Engineer: The target is a DUF6894 domain-containing protein from Rhizobium sp. BG4.

Target sequence: MRYFFNVKSEAFDEIDKEGSDFPDVAAAHQEAVRSAREMVAELVLNDDRIDGMRYEIADEANEVVATVWFRDVLKLD

Starting minibinder: SESLIDRIERLEKEIDEIPVEEAIDRAEKIADSIGDEELRAYARRKVARIRAAHEKHKNSPSASRWRVFLRHMIRSLLLILRDVLRALQ

In silico complex, binder last:
């Protein structure tokens, strides 16, 4: 199935118009977590805020099927 | 002719419809056109980081997700530049 990895923040949204194919929502969610870790590292290096930045994973019906908060991929405790 | 603020606003409006590499190139030209030395240096550093991230990830399995994320970063930069440039008028 095709899933769309939209980047949402407090200021504005960036819509994934390409999408990527995964067997199911769990696989898409796992990839979103993996990708978000890399992007959080880039934000830190660029001295940028993470704030409420998140993936909202949508299906082909444009329904949000999973959310991955960027701050939640950090192991802070 | 088109002002720097007009160029920023046009790129922000178009950013979802052009290749991310084109967006980076146009953002770099905008940064290079800033008269204020400190703002120009800031904008150049941000664009350079964005380009480096693009080059690092453009051939990875996650490349499409990086394109979405980098467009978000570019748009964020453009809006900061617009607001600061308006304040300097």
């Amino acid at each position: 199935m095709r899933y769309f990895f939209n980047v949402k923040s407090e200021a504005f949204d960036e819509i994934d118009k390409e999408g990527s194919d995964f067997p199911d929502v769990a696989a898409a969610h796992q990839e979103a977590v993996r990708s978000a870790r890399e992007m959080v590292a880039e934000l830190v290096l660029n001295d940028d805020r993470i704030d409420g930045m998140r993936y909202e994973i949508a299906d082909e019906a444009n329904e949000v099927v999973a959310t991955v908060w960027f701050r939640d991929v950090l192991k802070l405790d | 002719s088109e002002s720097l603020i007009d160029r920023i606003e046009r790129l922000e409006k178009e950013i979802d419809e052009i290749p991310v590499e084109e967006a980076i190139d146009r953002a770099e030209k905008i940064a290079d056109s800033i008269g204020d030395e400190e703002l120009r240096a800031y904008a150049r550093r941000k664009v350079a980081r964005i380009r480096a991230a693009h080059e690092k990830h453009k051939n990875s399995p996650s490349a499409s997700r990086w394109r979405v994320f980098l467009r978000h970063m570019i748009r964020s930069l453009l809006l900061i530049l617009r607001d600061v440039l308006r304040a300097l008028q």

Analyst: All structures, and every judgment of whether a substitution strengthens, weakens or maintains binding, are computed rather than measured.

Engineer: What happens with Asp16Tyr + Ser76Leu in the binder?

Analyst: The pair is predicted to be very damaging. In helix 1, Tyr16 rests against target Glu14, replacing a close approach of like charges. In helix 4, Leu76 loses the contact serine makes with target Phe12, and binder Arg65, Trp66 and Val68 also lose contacts. Neither substitution can be blamed alone, and the start remains the working design.

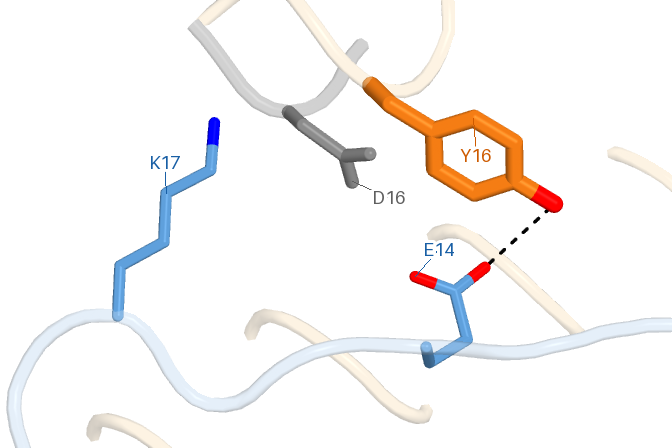
Asp16Tyr near target Glu14 and Lys17, with the old side chain gray, the new one orange and target residues blue. Dashes in these pictures mark polar contacts in a single prediction; only those that persist from model to model count as bonds in the text.

Engineer: How does His57Arg fare?

Analyst: It ranks better and enters the working design. Histidine, in helix 3, only grazes target Glu38, whereas arginine forms a salt bridge with it. The longer, positive side chain probably suits this acidic stretch of target helix, even though binder Trp66 gives up its hydrogen bond to the same glutamate.

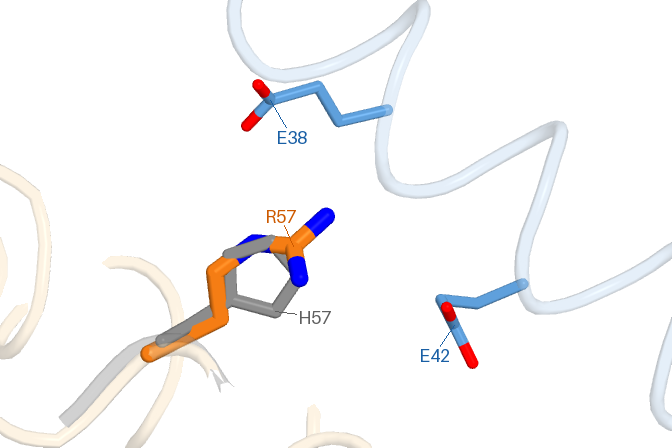
His57Arg with target Glu38 and Glu42.

Engineer: What about Glu17Ser, in helix 1?

Analyst: It is predicted to be tolerated, but is not kept. In the working design the glutamate hardly reaches target Lys17, and serine finds no lasting partner, so there seems little to lose.

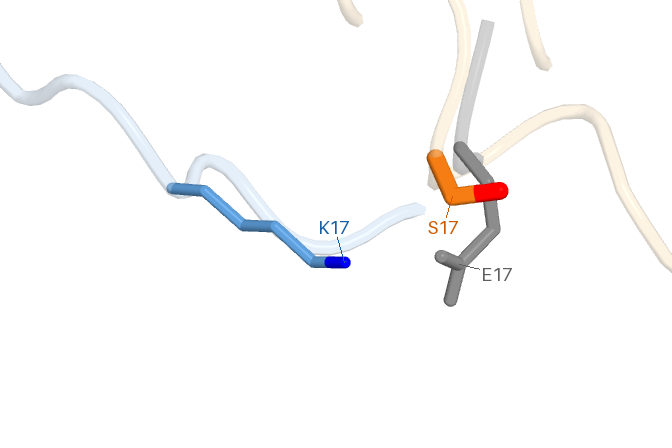
Glu17Ser beside target Lys17.

Engineer: And Asp16Glu?

Analyst: This candidate ranks about the same, so Asp16 stays. A backbone hydrogen bond to target Lys17 disappears, while binder Arg75 gains one to the backbone of target Asp13. The longer acid still sits near target Glu14, presumably leaving the repulsion unresolved.

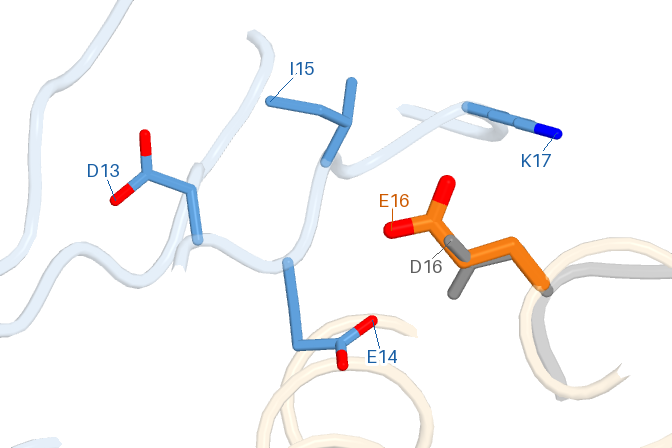
Asp16Glu with target Asp13, Glu14, Ile15 and Lys17.

Engineer: What does Ala53Ile + Arg71Ala do?

Analyst: The ranking hardly moves, and neither is adopted. Position 53 in helix 3 still touches target Glu42, and position 71 in helix 4 still touches target Glu14. Binder Lys56 gains a salt bridge to that Glu42, perhaps offsetting lost packing around target Asn46.

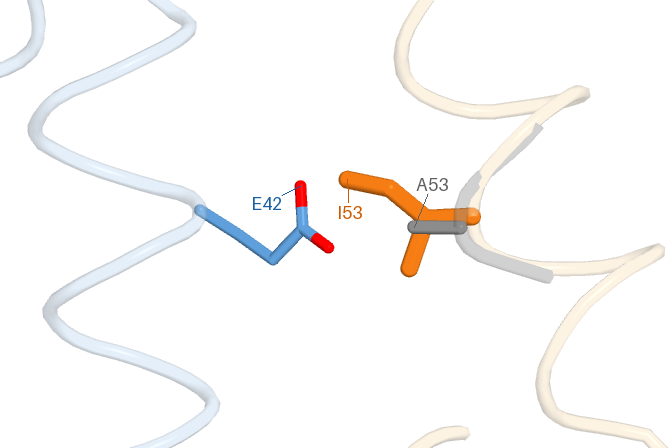
Ala53Ile beside target Glu42.

Engineer: How about Arg71Leu + His72Ser?

Analyst: Together they rank worse and are dropped. Leu71 retains contact with target Glu14. Ser72 still meets target Phe12 and Glu14, but loses histidine's packing against Val7 and Met53 and its hydrogen bond to Ser9. Serine may underfill this partly hydrophobic site, though the pair does not isolate its effect.

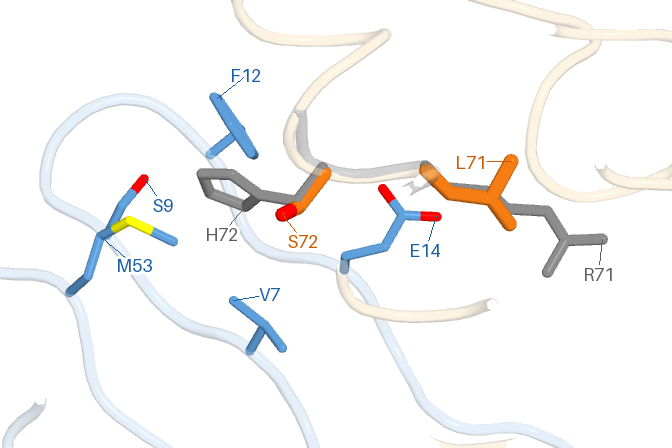
Arg71Leu + His72Ser among target Val7, Ser9, Phe12, Glu14 and Met53.

Engineer: What comes of Ala53Asn?

Analyst: It is predicted to be tolerated, without displacing the working design. Asparagine keeps alanine's contact with target Glu42 and adds a hydrogen bond, but packing against target Leu45 and Asn46 falls away elsewhere. An extra hydrogen bond need not bring a net gain.

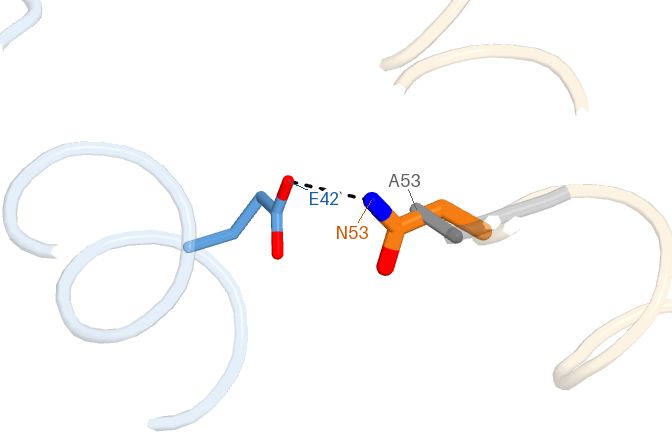
Ala53Asn beside target Glu42.

Engineer: And Ser62Arg + Phe69Leu?

Analyst: That combination is predicted to be damaging and is set aside. Ser62, in a binder loop, scarcely meets the target, while Arg62 forms salt bridges with target Glu31 and Glu38, though it also approaches the positive Arg34. In helix 4, Leu69 keeps contact with target Met39 and Leu43 but loses Phe70. Lost aromatic packing, repulsion or both may outweigh the new bridges.

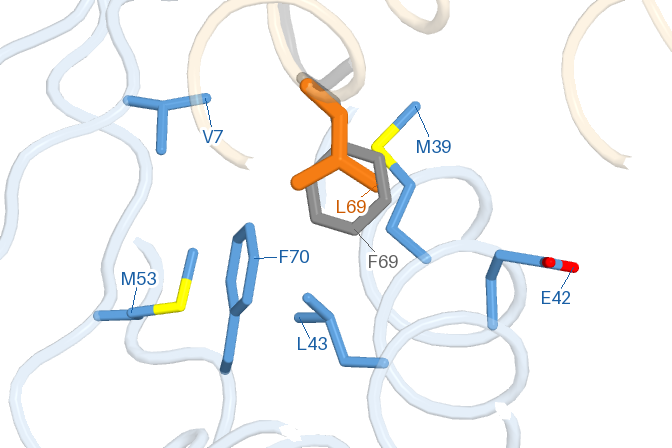
Phe69Leu with target residues including Met39, Leu43 and Phe70.

Engineer: Where does Ser64Arg rank?

Analyst: Worse, so serine stays. Both side chains, early in helix 4, lie against target Glu18, and arginine adds a salt bridge there and a hydrogen bond to the backbone of target Gly19. Elsewhere, binder Lys46 and His72 lose packing against target Asn46 and Met53, respectively. The contacts do not clearly explain the decline.

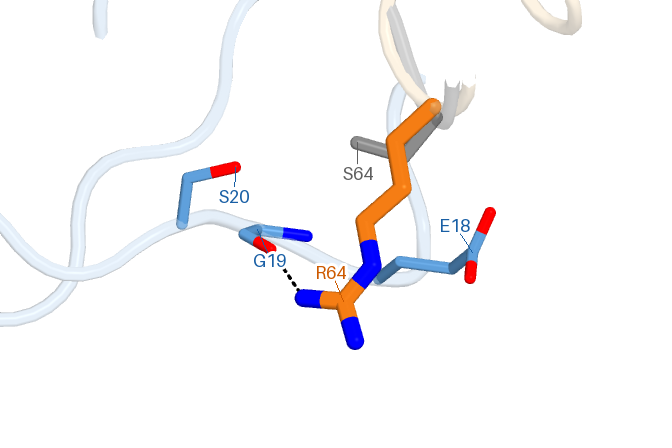
Ser64Arg with target Glu18, Gly19 and Ser20.

Engineer: What is the effect of Ser62Ala?

Analyst: It is predicted to be neutral and is not carried forward. Like serine, alanine only skims the target helix around Glu31 and Arg34, suggesting that the hydroxyl contributes little in this design.

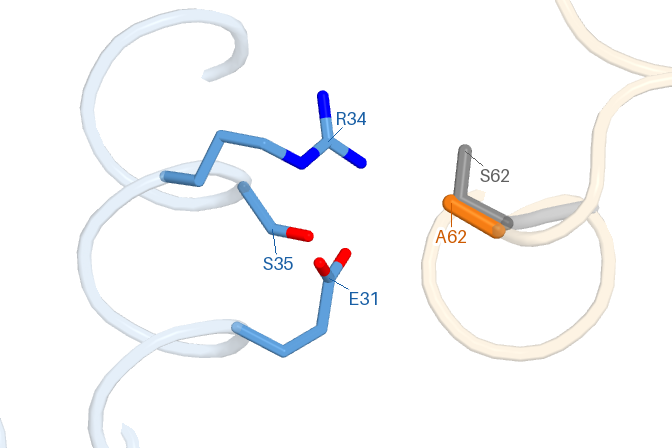
Ser62Ala near target Glu31, Arg34 and Ser35.

Engineer: How does Lys46Leu + Ala53Asn compare?

Analyst: It ranks worse and is discarded. Leu46, in helix 3, still touches target Asn46, but cannot reproduce lysine's hydrogen bond to that residue's backbone or its salt bridge with target Asp48. Asn53 again bonds to target Glu42. Since Ala53Asn alone is tolerated, losing lysine's polar contacts is the likely cause.

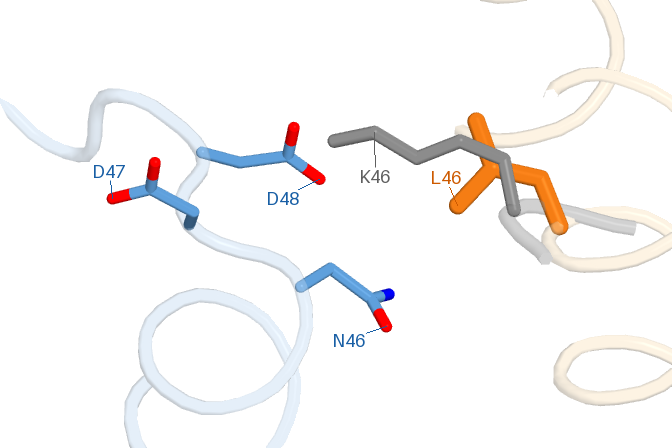
Lys46Leu with target Asn46, Asp47 and Asp48.

Engineer: What about Ser62Trp + Arg67Tyr?

Analyst: This candidate ranks far worse, leaving the working design unchanged. Trp62 reaches target Phe5, Glu31, Ser35 and Tyr55, while Tyr67 in helix 4 loses arginine's salt bridge to target Glu18 and finds no stable replacement. The binder shifts on the target, and its Lys46 loses the bridge to target Asp48. Bulk in the loop and the missing charge could each contribute.

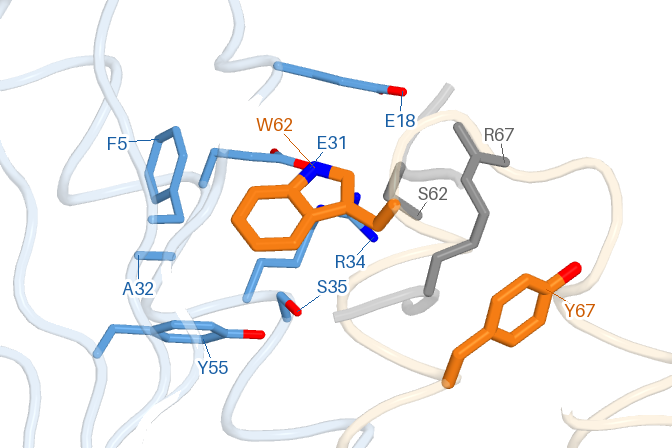
Ser62Trp + Arg67Tyr with target residues including Phe5, Glu18, Glu31, Ser35 and Tyr55.

Engineer: And Pro61Glu + Arg75Gly?

Analyst: The pair is predicted to be advantageous, and both join the working design. Loop position 61 has no consistent target contact before or after. In helix 4, Gly75 gives up arginine's salt bridge with target Glu14 and most of its contact with Phe12. Binder Arg57 gains packing against target Glu38, but other contacts disappear, so the interface offers no clear explanation.

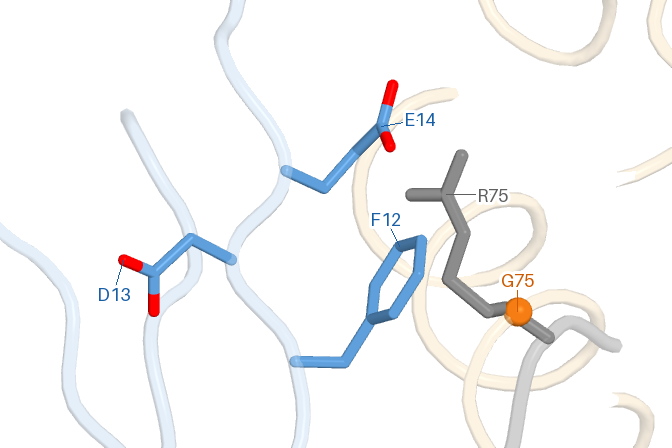
Arg75Gly near target Phe12, Asp13 and Glu14.

Engineer: What happens with Asp16Ser?

Analyst: It ranks better and is kept. Serine loses aspartate's contact with target Lys17 but hydrogen bonds to target Glu14, and binder Glu12 and Ile15 now settle against target Phe12. Replacing a repelling acid with a small hydrogen bond donor plausibly helps. That fits the neutral result for glutamate, which keeps the charge; tyrosine makes no such bond, though Ser76Leu clouds that comparison.

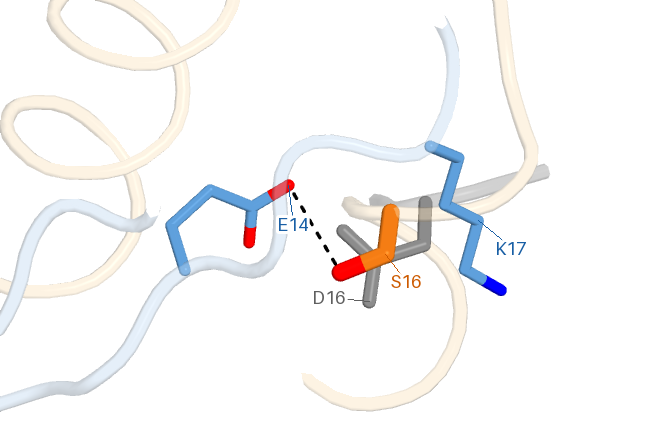
Asp16Ser with target Glu14 and Lys17.

Engineer: How does Arg49Glu + His72Phe fare?

Analyst: It is predicted to be advantageous and becomes the working design. Phe72 gives up histidine's hydrogen bonds but lies against target Val7, Lys8, Ser9, Phe12, Glu14 and Met53. In helix 3, Glu49 still touches target Asn46, but loses the bond to its backbone and brings a like charge near target Asp48. Fuller packing by Phe72 seems the likelier benefit, although neither substitution appears alone.

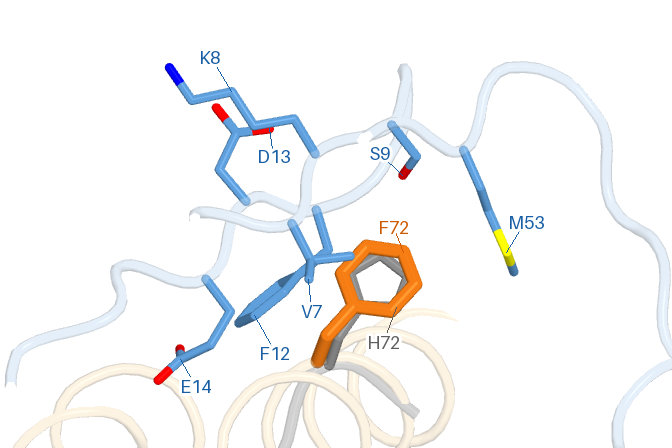
His72Phe among target residues including Val7, Lys8, Ser9, Phe12, Glu14 and Met53.

Engineer: What does Arg65Val + Arg67Lys do?

Analyst: It is predicted to be severely damaging and is not adopted. Arg65, in helix 4, lies against target Phe5, Ser35 and Tyr55, hydrogen bonds to Ser20 and forms a salt bridge with Glu31; valine retains only the Phe5 contact. Lys67 loses the bridge to target Glu18 despite keeping its charge. Arginine's reach and broad bonding group may matter at both positions.

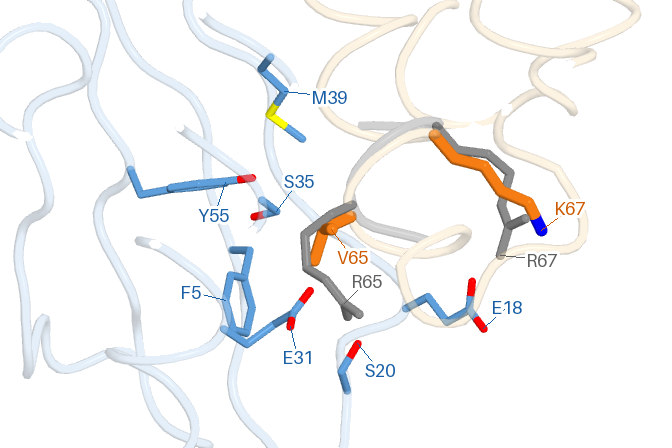
Arg65Val + Arg67Lys with target residues including Phe5, Glu18, Ser20, Glu31 and Tyr55.

Engineer: Which design is best overall?

Analyst: The one carrying Asp16Ser + Arg49Glu + His57Arg + Pro61Glu + His72Phe + Arg75Gly. It ranks far better than the start, and its interface is predicted with confidence.

Final sequence: SESLIDRIERLEKEISEIPVEEAIDRAEKIADSIGDEELRAYARRKVAEIRAAHEKRKNSESASRWRVFLRFMIGSLLLILRDVLRALQ

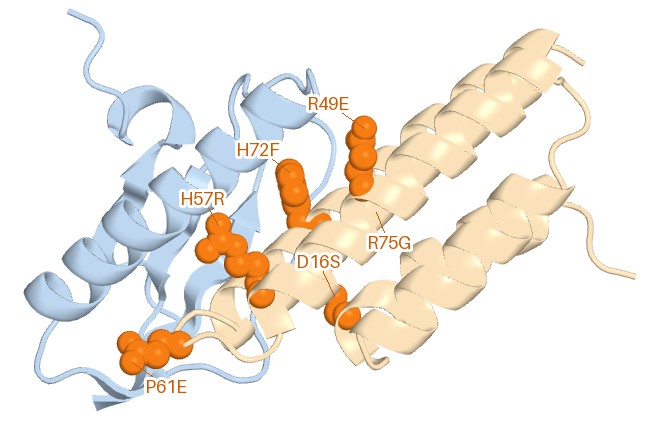
The final complex, with the target pale blue, the binder pale orange and side chains that differ from the start as orange spheres.

Engineer: What does this target want from a binder?

Analyst: The predictions favor a hydrophobic, largely aromatic face on helix 4. Binder Trp66 and Phe69 cover the target surface around Met39, with Phe69 reaching target Leu43 and Phe70. Binder Val68 and Phe72 cover the region around target Val7.

Around that face, they favor long, positive side chains meeting target acids: binder Arg65 with Glu31, Arg67 with Glu18, Arg57 with Glu38 and Lys46 with Asp48. At binder position 16, a small, neutral hydrogen bond donor is preferred to an acid beside target Glu14. Binder positions 17 and 53 appear more permissive.

They argue against shrinking binder residues 65, 69 or 72, replacing Lys46 or Arg67, or putting bulk at 62, although that evidence comes from paired substitutions. Arginine at 64 is disfavored even with its added salt bridge, so a new charge pair alone does not ensure stronger predicted binding.